# Minibinder design against an IclR family regulator

The target is a DNA-binding IclR family transcriptional regulator from Pseudomonadota.

Target sequence: MIEQLFHFQSRWKEELVVSGSGGSFVLELPMGVLSAYLPTEAEWRRRAPEWTRSLWPELKRELEKWCHENNAQFYVDPSAGVYSL

Starting binder sequence: SAAALAAQIERAFRFYYRNARDDRDYIRLAIDFLLEGAEGSSDYKILLLLFKNIDDLSEEDYRTLFEIMLKYPEAQEDLRLARREERERAERQ

The two are predicted to dock like this:
């Protein structure tokens, strides 16, 4: 059984709040053509909250699914922001 | 499907509309970027009217603005980068 590790909730202004067992963080979610941005795995290892650093593949998979369900575009971009709640 | 996409665009508009009315400075910034992209197009005069009347926009006016925004990916990117810069500045404080 595959268990979902992350919960995603959009928040004004252009934020995607991501929650999991170790806490929460914020990704970009630009308006217009709805688009989610995830840093590359290399950047994730460097910049991400500690509890998530080994979870990038799971995060990418779950975020892609969320984007599909919400008809959002999905980009992996080394310059994408990762922020505290 | 086309129907699923239309439903998602409508959900995106409802979220946008509910929040945009309370953040007019951000909407002014969005219009500024759109005007740069829309120069020479029929959208330009529409954007000027929306900007002039920003405190009195109807739901239909916000829908028009939202639909124009979908046509200008450069303006969307400028707005994204401006928002990211604002967020990064807040993180350093």
């Amino acid at each position: 059984m595959i268990e979902q590790l992350f919960h995603f909730q959009s928040r004004w202004k252009e934020e995607l709040v991501v929650s999991g067992s170790g806490g929460s963080f914020v990704l970009e979610l630009p308006m217009g053509v709805l688009s989610a941005y995830l840093p590359t795995e290399a950047e994730w290892r460097r910049r991400a909250p500690e509890w998530t650093r080994s979870l990038w593949p799971e995060l990418k998979r779950e975020l892609e699914k969320w984007c599909h369900e919400n008809n959002a575009q999905f980009y992996v971009d080394p310059s994408a922001g990762v922020y505290s709640l | 499907s086309a129907a699923a996409l239309a439903a998602q665009i409508e959900r995106a508009f409802r979220f946008y509309y509910r929040n945009a009315r309370d953040d007019r400075d951000y909407i002014r910034l969005a219009i500024d970027f759109l005007l740069e992209g829309a120069e020479g197009s029929s959208d330009y005069k529409i954007l000027l009217l929306l900007f002039k009347n920003i405190d009195d926009l109807s739901e239909e006016d916000y829908r028009t603005l939202f639909e124009i925004m979908l046509k200008y990916p450069e303006a969307q990117e400028d707005l994204r980068l401006a928002r990211r810069e604002e967020r990064e500045r807040a993180e350093r404080q």

Every structure and binding outcome here comes from computation, not experiment.

## Binder helices 1, 4 and 5

The variant with A12N, F15L and L70I is predicted to enhance affinity over the starting design. On binder helix 1, N12 hydrogen bonds to the backbone of target G32, where alanine had no stable contact. L15 gives up the phenylalanine's packing against target R11 and W12 and only grazes S10, while I70 on helix 4 still rests against target G32 and V33. The new hydrogen bond may explain the gain, but no edit is isolated. All three carry forward into the parent, the best design so far.

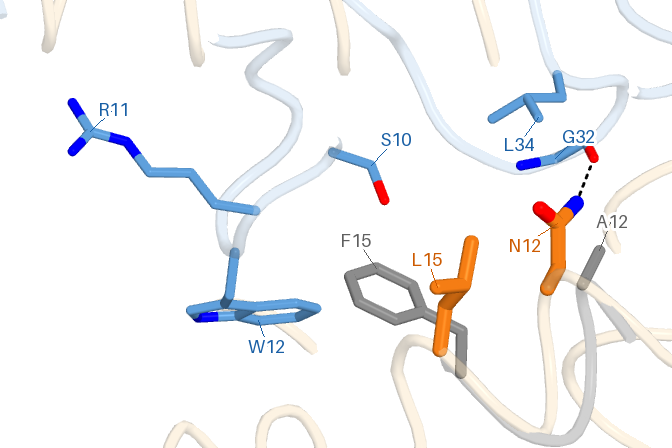
F15L and A12N, with old side chains in gray, new ones in orange, and target S10, R11, W12, G32 and L34 in blue. Each close-up shows one of several predicted models, with close polar atoms joined by dashes; the text goes by what most predictions agree on, which may be fewer bonds.

R80V is evaluated for its effect on binding, and the computed call is unfavorable. R80 on binder helix 5 forms salt bridges with target E28 and D77 and lies against P30 and Y37. Valine keeps only the P30 contact, suggesting that this acidic patch needs a long, positive side chain.

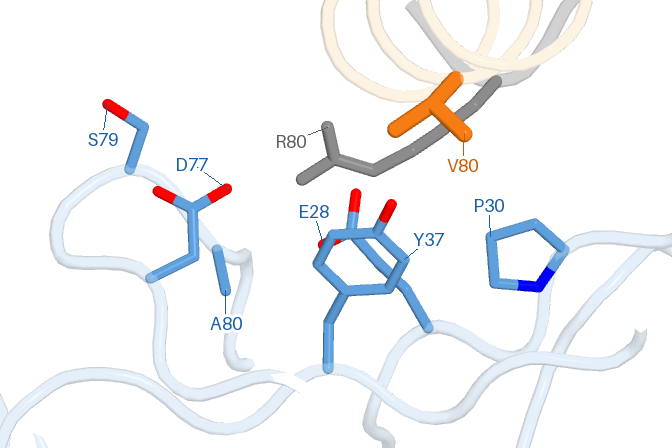
R80V beside target E28, P30, Y37 and D77.

Swapped into the parent, L15T, N19I and R84V greatly impair predicted binding. On binder helix 1, T15 loses a marginal contact and I19 still meets target W12. On helix 5, V84 stays against target E28 but lacks the arginine's hydrogen bonds to the side chain and backbone of S79. Those bonds may matter, though three new β-branched residues could also strain the helices.

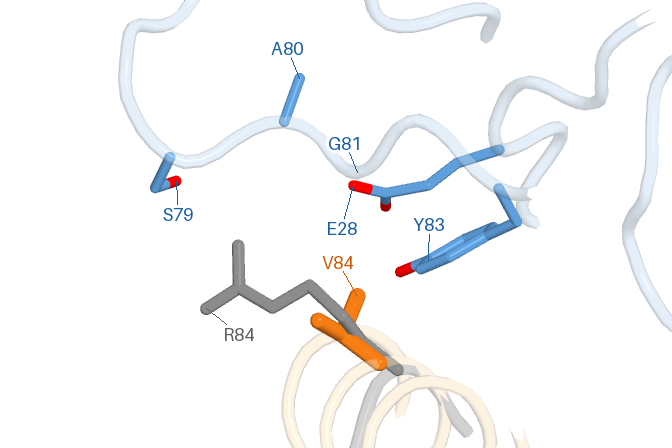
R84V beside target E28, S79 and Y83.

The variant with N12W, N19F, M69W and Q76L, scored against the target, shows a predicted loss in affinity. Tryptophan at binder position 12 trades the bond to target G32 for packing against M31 and G32. Binder L76 cannot repeat the glutamine's bond to the target V33 backbone. F19 still meets target W12, and W69 keeps target M31 but loses G32. Added bulk apparently does not make up for two backbone hydrogen bonds.

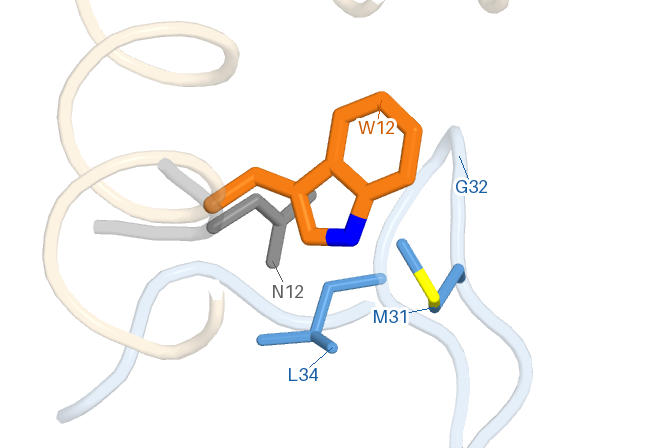
N12W beside target M31, G32 and L34.

The combination of Y16F, N19R and I70A is modelled as affinity-lowering. Without its hydroxyl, binder residue 16 shifts from target M31 toward S10 and R11, and both it and R19 still touch target W12. The smaller A70 no longer reaches target V33, and binder N12 loses its bond to target G32. A looser hold on the target's M31–V33 loop is a plausible cause.

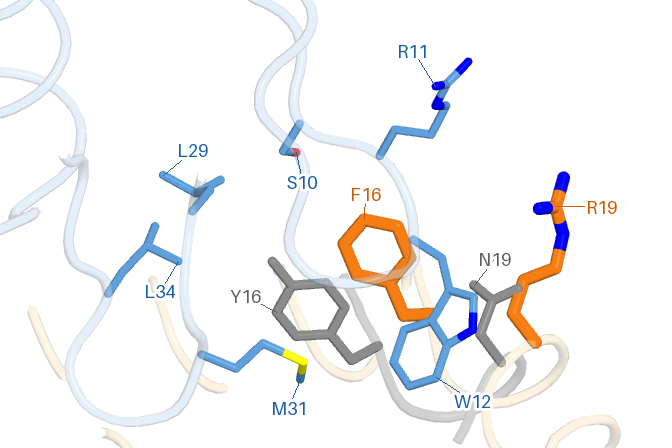
Y16F and N19R beside target S10, R11, W12 and M31.

For I70L, R80K and R87E together, the predicted effect on binding is strongly unfavorable. The binder cannot be placed reliably, so its new contacts are unknown. In the parent, R87 pairs with target E15, which glutamate would probably repel. Lysine keeps the charge at binder position 80 but may bridge target E28 and D77 less well, while I70L reshapes a side chain facing target G32 and V33.

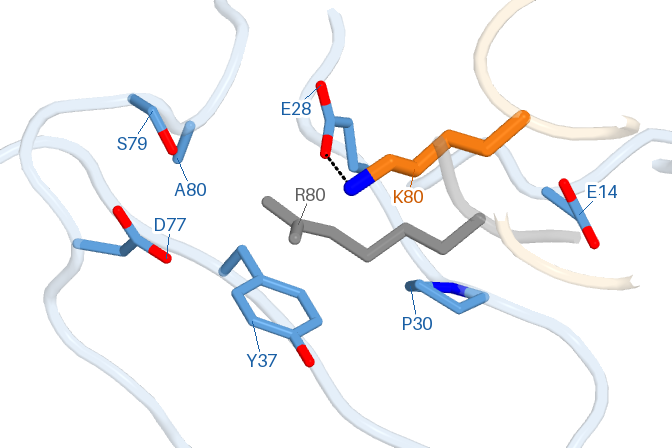
R80K beside target E28, P30, Y37 and D77.

Introduced into the parent, Y16T, Q76F and E91L weaken predicted binding. T16 keeps target W12 but loses M31. F76 lies against target M31 and G32 without the glutamine's bond to V33. Near the binder's C terminus, L91 forfeits both hydrogen bonds to target S84 and only brushes Y83. Any of these losses could contribute.

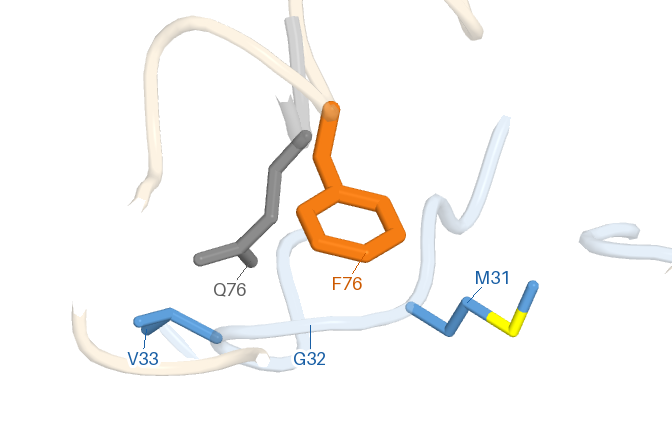
Q76F beside target M31, G32 and V33.

Scored against the target, Q8A, Y16H and E91A give a loss in computed affinity. H16 retains the contacts with target W12 and M31, so the alanines are the likelier cause. Binder Q8 had bonded to the backbone of target L34 and N71, and binder E91 to target S84. A methyl side chain can do neither job.

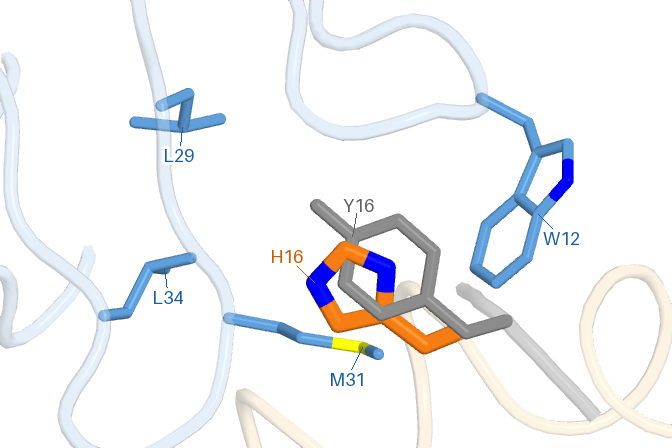
Y16H beside target W12, L29, M31 and L34.

## Target W12–E15 and the interface edges

The variant with Q8H, A20L, Y26L and E88Y is predicted to lower affinity sharply. No dependable model of the complex emerges. In the parent, Y26 on helix 2 touches target W12, K13, E14 and M31 and hydrogen bonds to E14, a bond leucine cannot make. The other edits alter side chains facing target L34, W12 and Y83, so the cause is unresolved.

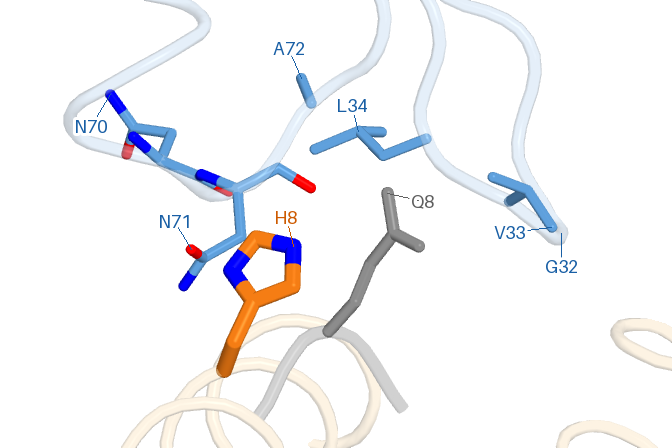
Q8H laid onto the parent's pose, near target V33, L34 and N71.

A20W is evaluated alone, and the predicted effect on binding is unfavorable. On binder helix 1, alanine only skims target W12, whereas tryptophan presses against both W12 and M31. However, binder D23 loses its hydrogen bond to target W12, and binder M69 and Q76 lose their packing against target G32. The large ring seems to gain contacts at its neighbors' expense.

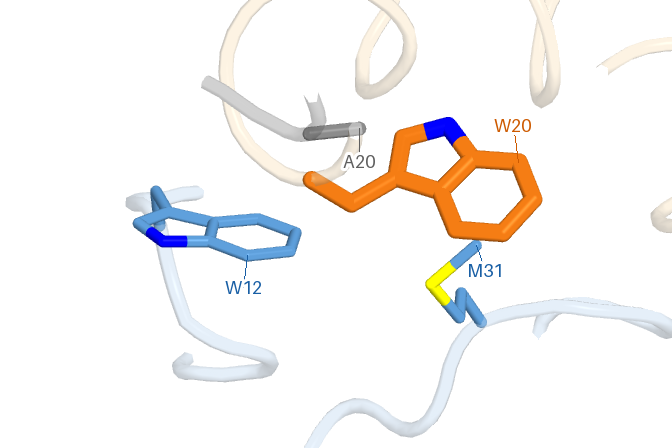
A20W beside target W12 and M31.

Swapped into the parent, N19D, Y26W, R87Y and E91D impair modelled binding. W26 keeps target W12 and K13 but loses M31 and E14, including the hydrogen bond. Y87 replaces the salt bridge to target E15 with a hydrogen bond, and the shorter D91 has no stable contact. D19 still meets target W12. Poorer polar pairing at several sites probably adds up.

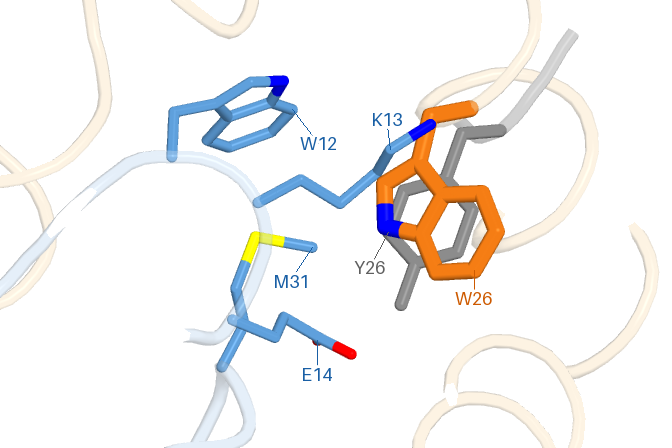
Y26W beside target W12, K13, E14 and M31.

Variant R83E, scored against the target, shows a predicted drop in affinity. R83 on binder helix 5 forms a salt bridge with target E15 and bonds to the backbone of K13. Glutamate still touches K13 but makes neither interaction. Despite that nearby lysine, the site appears to prefer a positive hydrogen bond donor.

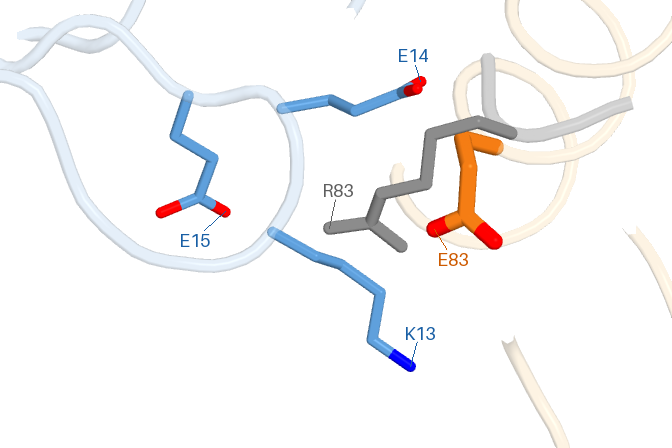
R83E beside target K13, E14 and E15.

The set Q8N, L15I, E77K and R87E is modelled as strongly affinity-lowering. Its binding geometry is too uncertain to interpret. In the parent, L15 and E77 make only marginal contacts, whereas Q8 reaches the target backbone and R87 pairs with target E15. Both variants containing R87E fare very badly, which fits charge repulsion, although neither isolates that edit.

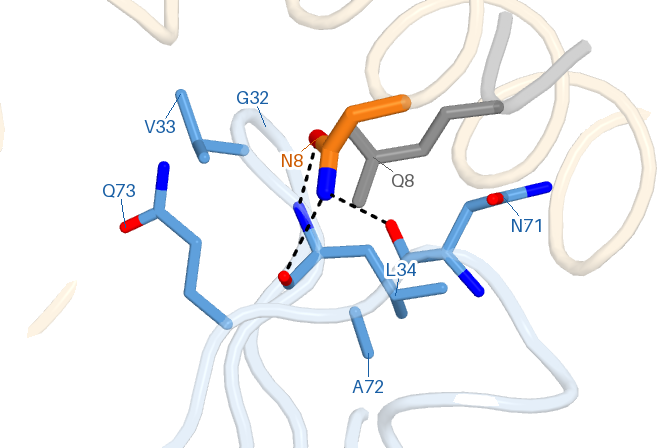
Q8N beside target V33, L34 and N71.

## The binder helices around target M31

L57G, Y62F, F66L and A90E are evaluated together, and the computed call on binding is favorable. On binder helix 4, F62 meets target M31, where tyrosine had no stable contact, and L66 lightly touches M31 and G32. Binder Y16 gains target E14 and L29, while Y26 loses M31. Neither G57, in a loop, nor E90 on helix 5 steadily contacts the target. A better nonpolar fit around the methionine may explain the gain, but the edits cannot be separated. All four join the parent.

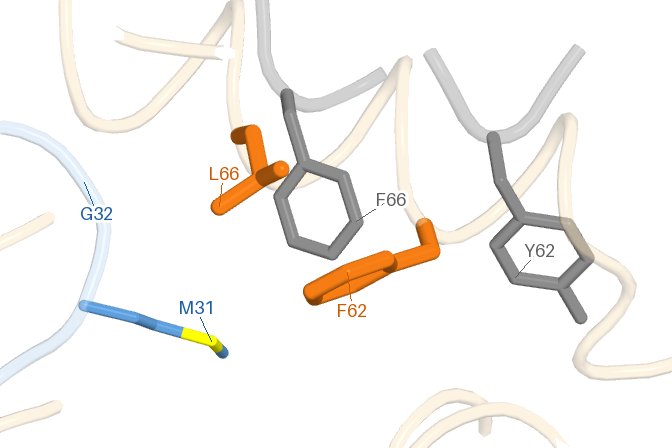
F66L and Y62F beside target M31 and G32.

Placed in the new parent, L65E severely impairs predicted binding. L65 on binder helix 4 has no stable target contact, and the variant cannot be positioned with confidence, so contacts do not explain the result. A charge here may disrupt the binder's own hydrophobic packing.

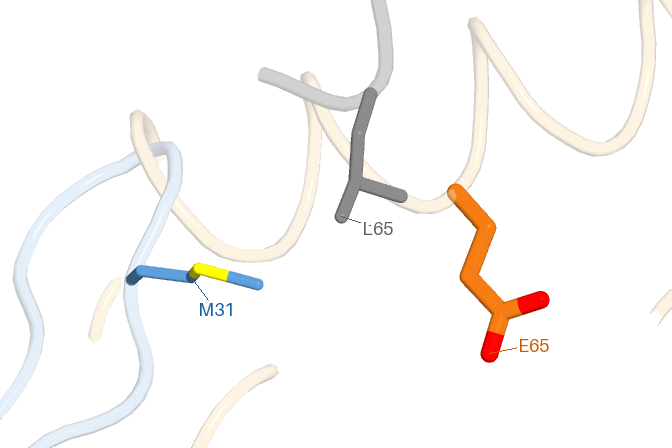
L65E laid onto the parent's pose, near target M31.

Scored against the target, M69K, R84Y, E88W and E91W give a large loss in expected affinity. No reliable bound arrangement is found. M69K puts a charge where the parent touches nonpolar target M31 and G32. The three aromatics replace helix 5 residues that engage target S79, Y83 and S84, partly through hydrogen bonds. Either group of changes could be responsible.

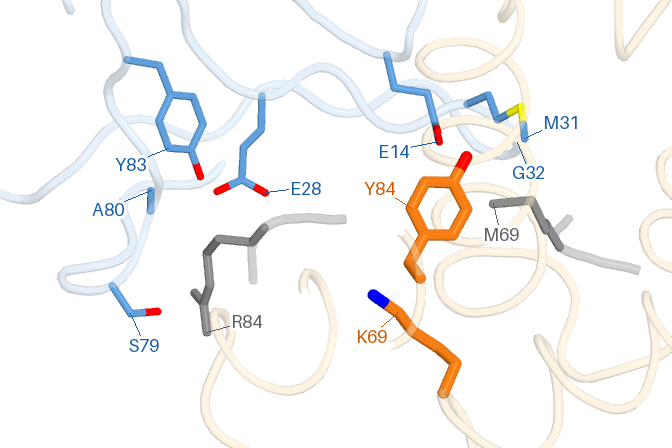
R84Y and M69K laid onto the parent's pose, near target E28, M31, G32 and S79.

Variant I27L is predicted to be affinity-enhancing. On binder helix 2, isoleucine has no stable target contact, while leucine just reaches target M31. Binder E86 also gains a salt bridge with target K13. The direct contact is slight, so leucine's shape or greater helix preference may help by settling the fold. I27L joins the parent.

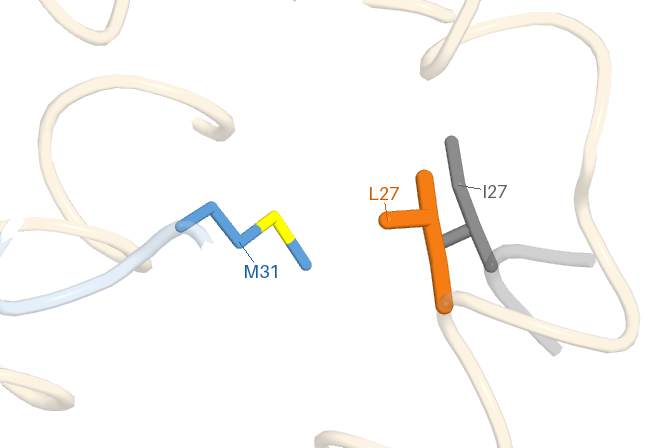
I27L beside target M31.

For L66T, the computed call on binding is strongly unfavorable. Binder L66 only brushes target M31 and G32, and the variant yields no trustworthy complex. Such light contacts hardly account for the loss. Polar, β-branched threonine may instead unsettle helix 4 or its packing.

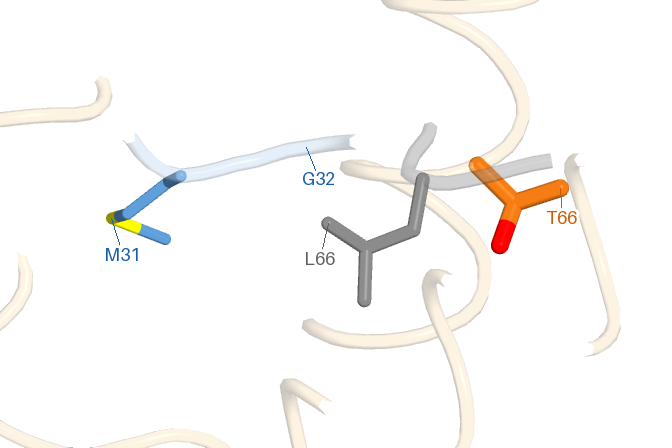
L66T beside target M31 and G32.

Swapped into the parent, Y26V greatly weakens predicted binding. Binder Y26 spans target W12, K13 and E14 and hydrogen bonds to E14. The variant's placement is uncertain, but valine has neither the reach nor the hydroxyl to do the same. This single edit supports what the mixed variants containing Y26L and Y26W suggest: tyrosine suits this site.

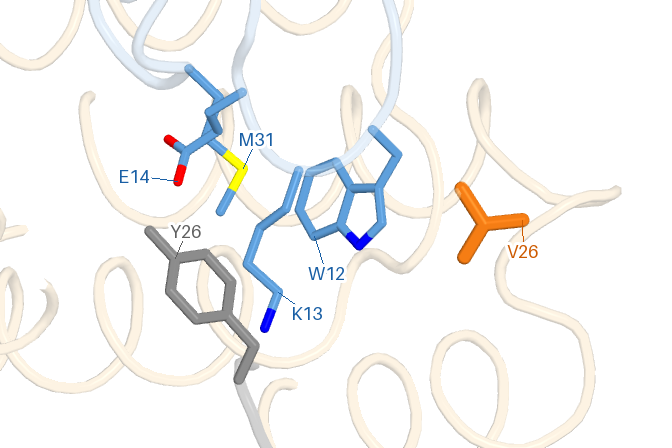
Y26V laid onto the parent's pose, near target W12, K13, E14 and M31.

## The whole interface

The best design carries A12N, F15L, I27L, L57G, Y62F, F66L, L70I and A90E. It is predicted to bind far better than the starting design, with a confidently modelled interface.

Final binder sequence: SAAALAAQIERNFRLYYRNARDDRDYLRLAIDFLLEGAEGSSDYKILLLLFKNIDDGSEEDFRTLLEIMIKYPEAQEDLRLARREEREREERQ

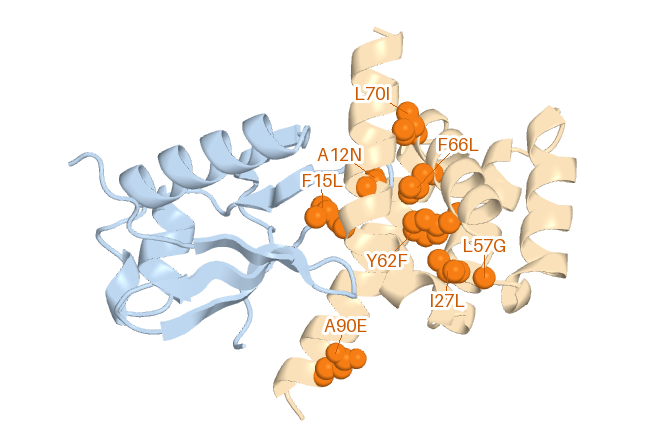
The final complex, with the target in pale blue, the binder in pale orange, and side chains that differ from the start as orange spheres.

The predictions favor arginines along binder helix 5: R80 for target E28 and D77, R83 and R87 for target E15, and R84 for target S79. Single edits support R80 and R83, while the evidence for the others comes from combinations. Farther along, binder E88 and E91 lie against target Y83, and E91 bonds to target S84.

At the target's W12–E14 loop, they favor tyrosine at binder position 26, supported by Y16, the hydrogen bond acceptor D23 and a small residue at position 20. Around target M31–V33, they favor nonpolar side chains at binder positions 27, 62, 66, 69 and 70, with the amides of binder Q8, N12 and Q76 bonding to the nearby target backbone.

The predictions argue against removing or reversing the arginine charges, shrinking binder Y26, crowding position 20, or trading hydrogen bonds for hydrophobic bulk. They also disfavor charged or polar replacements for binder L65 and L66, even though these residues make little or no contact with the target.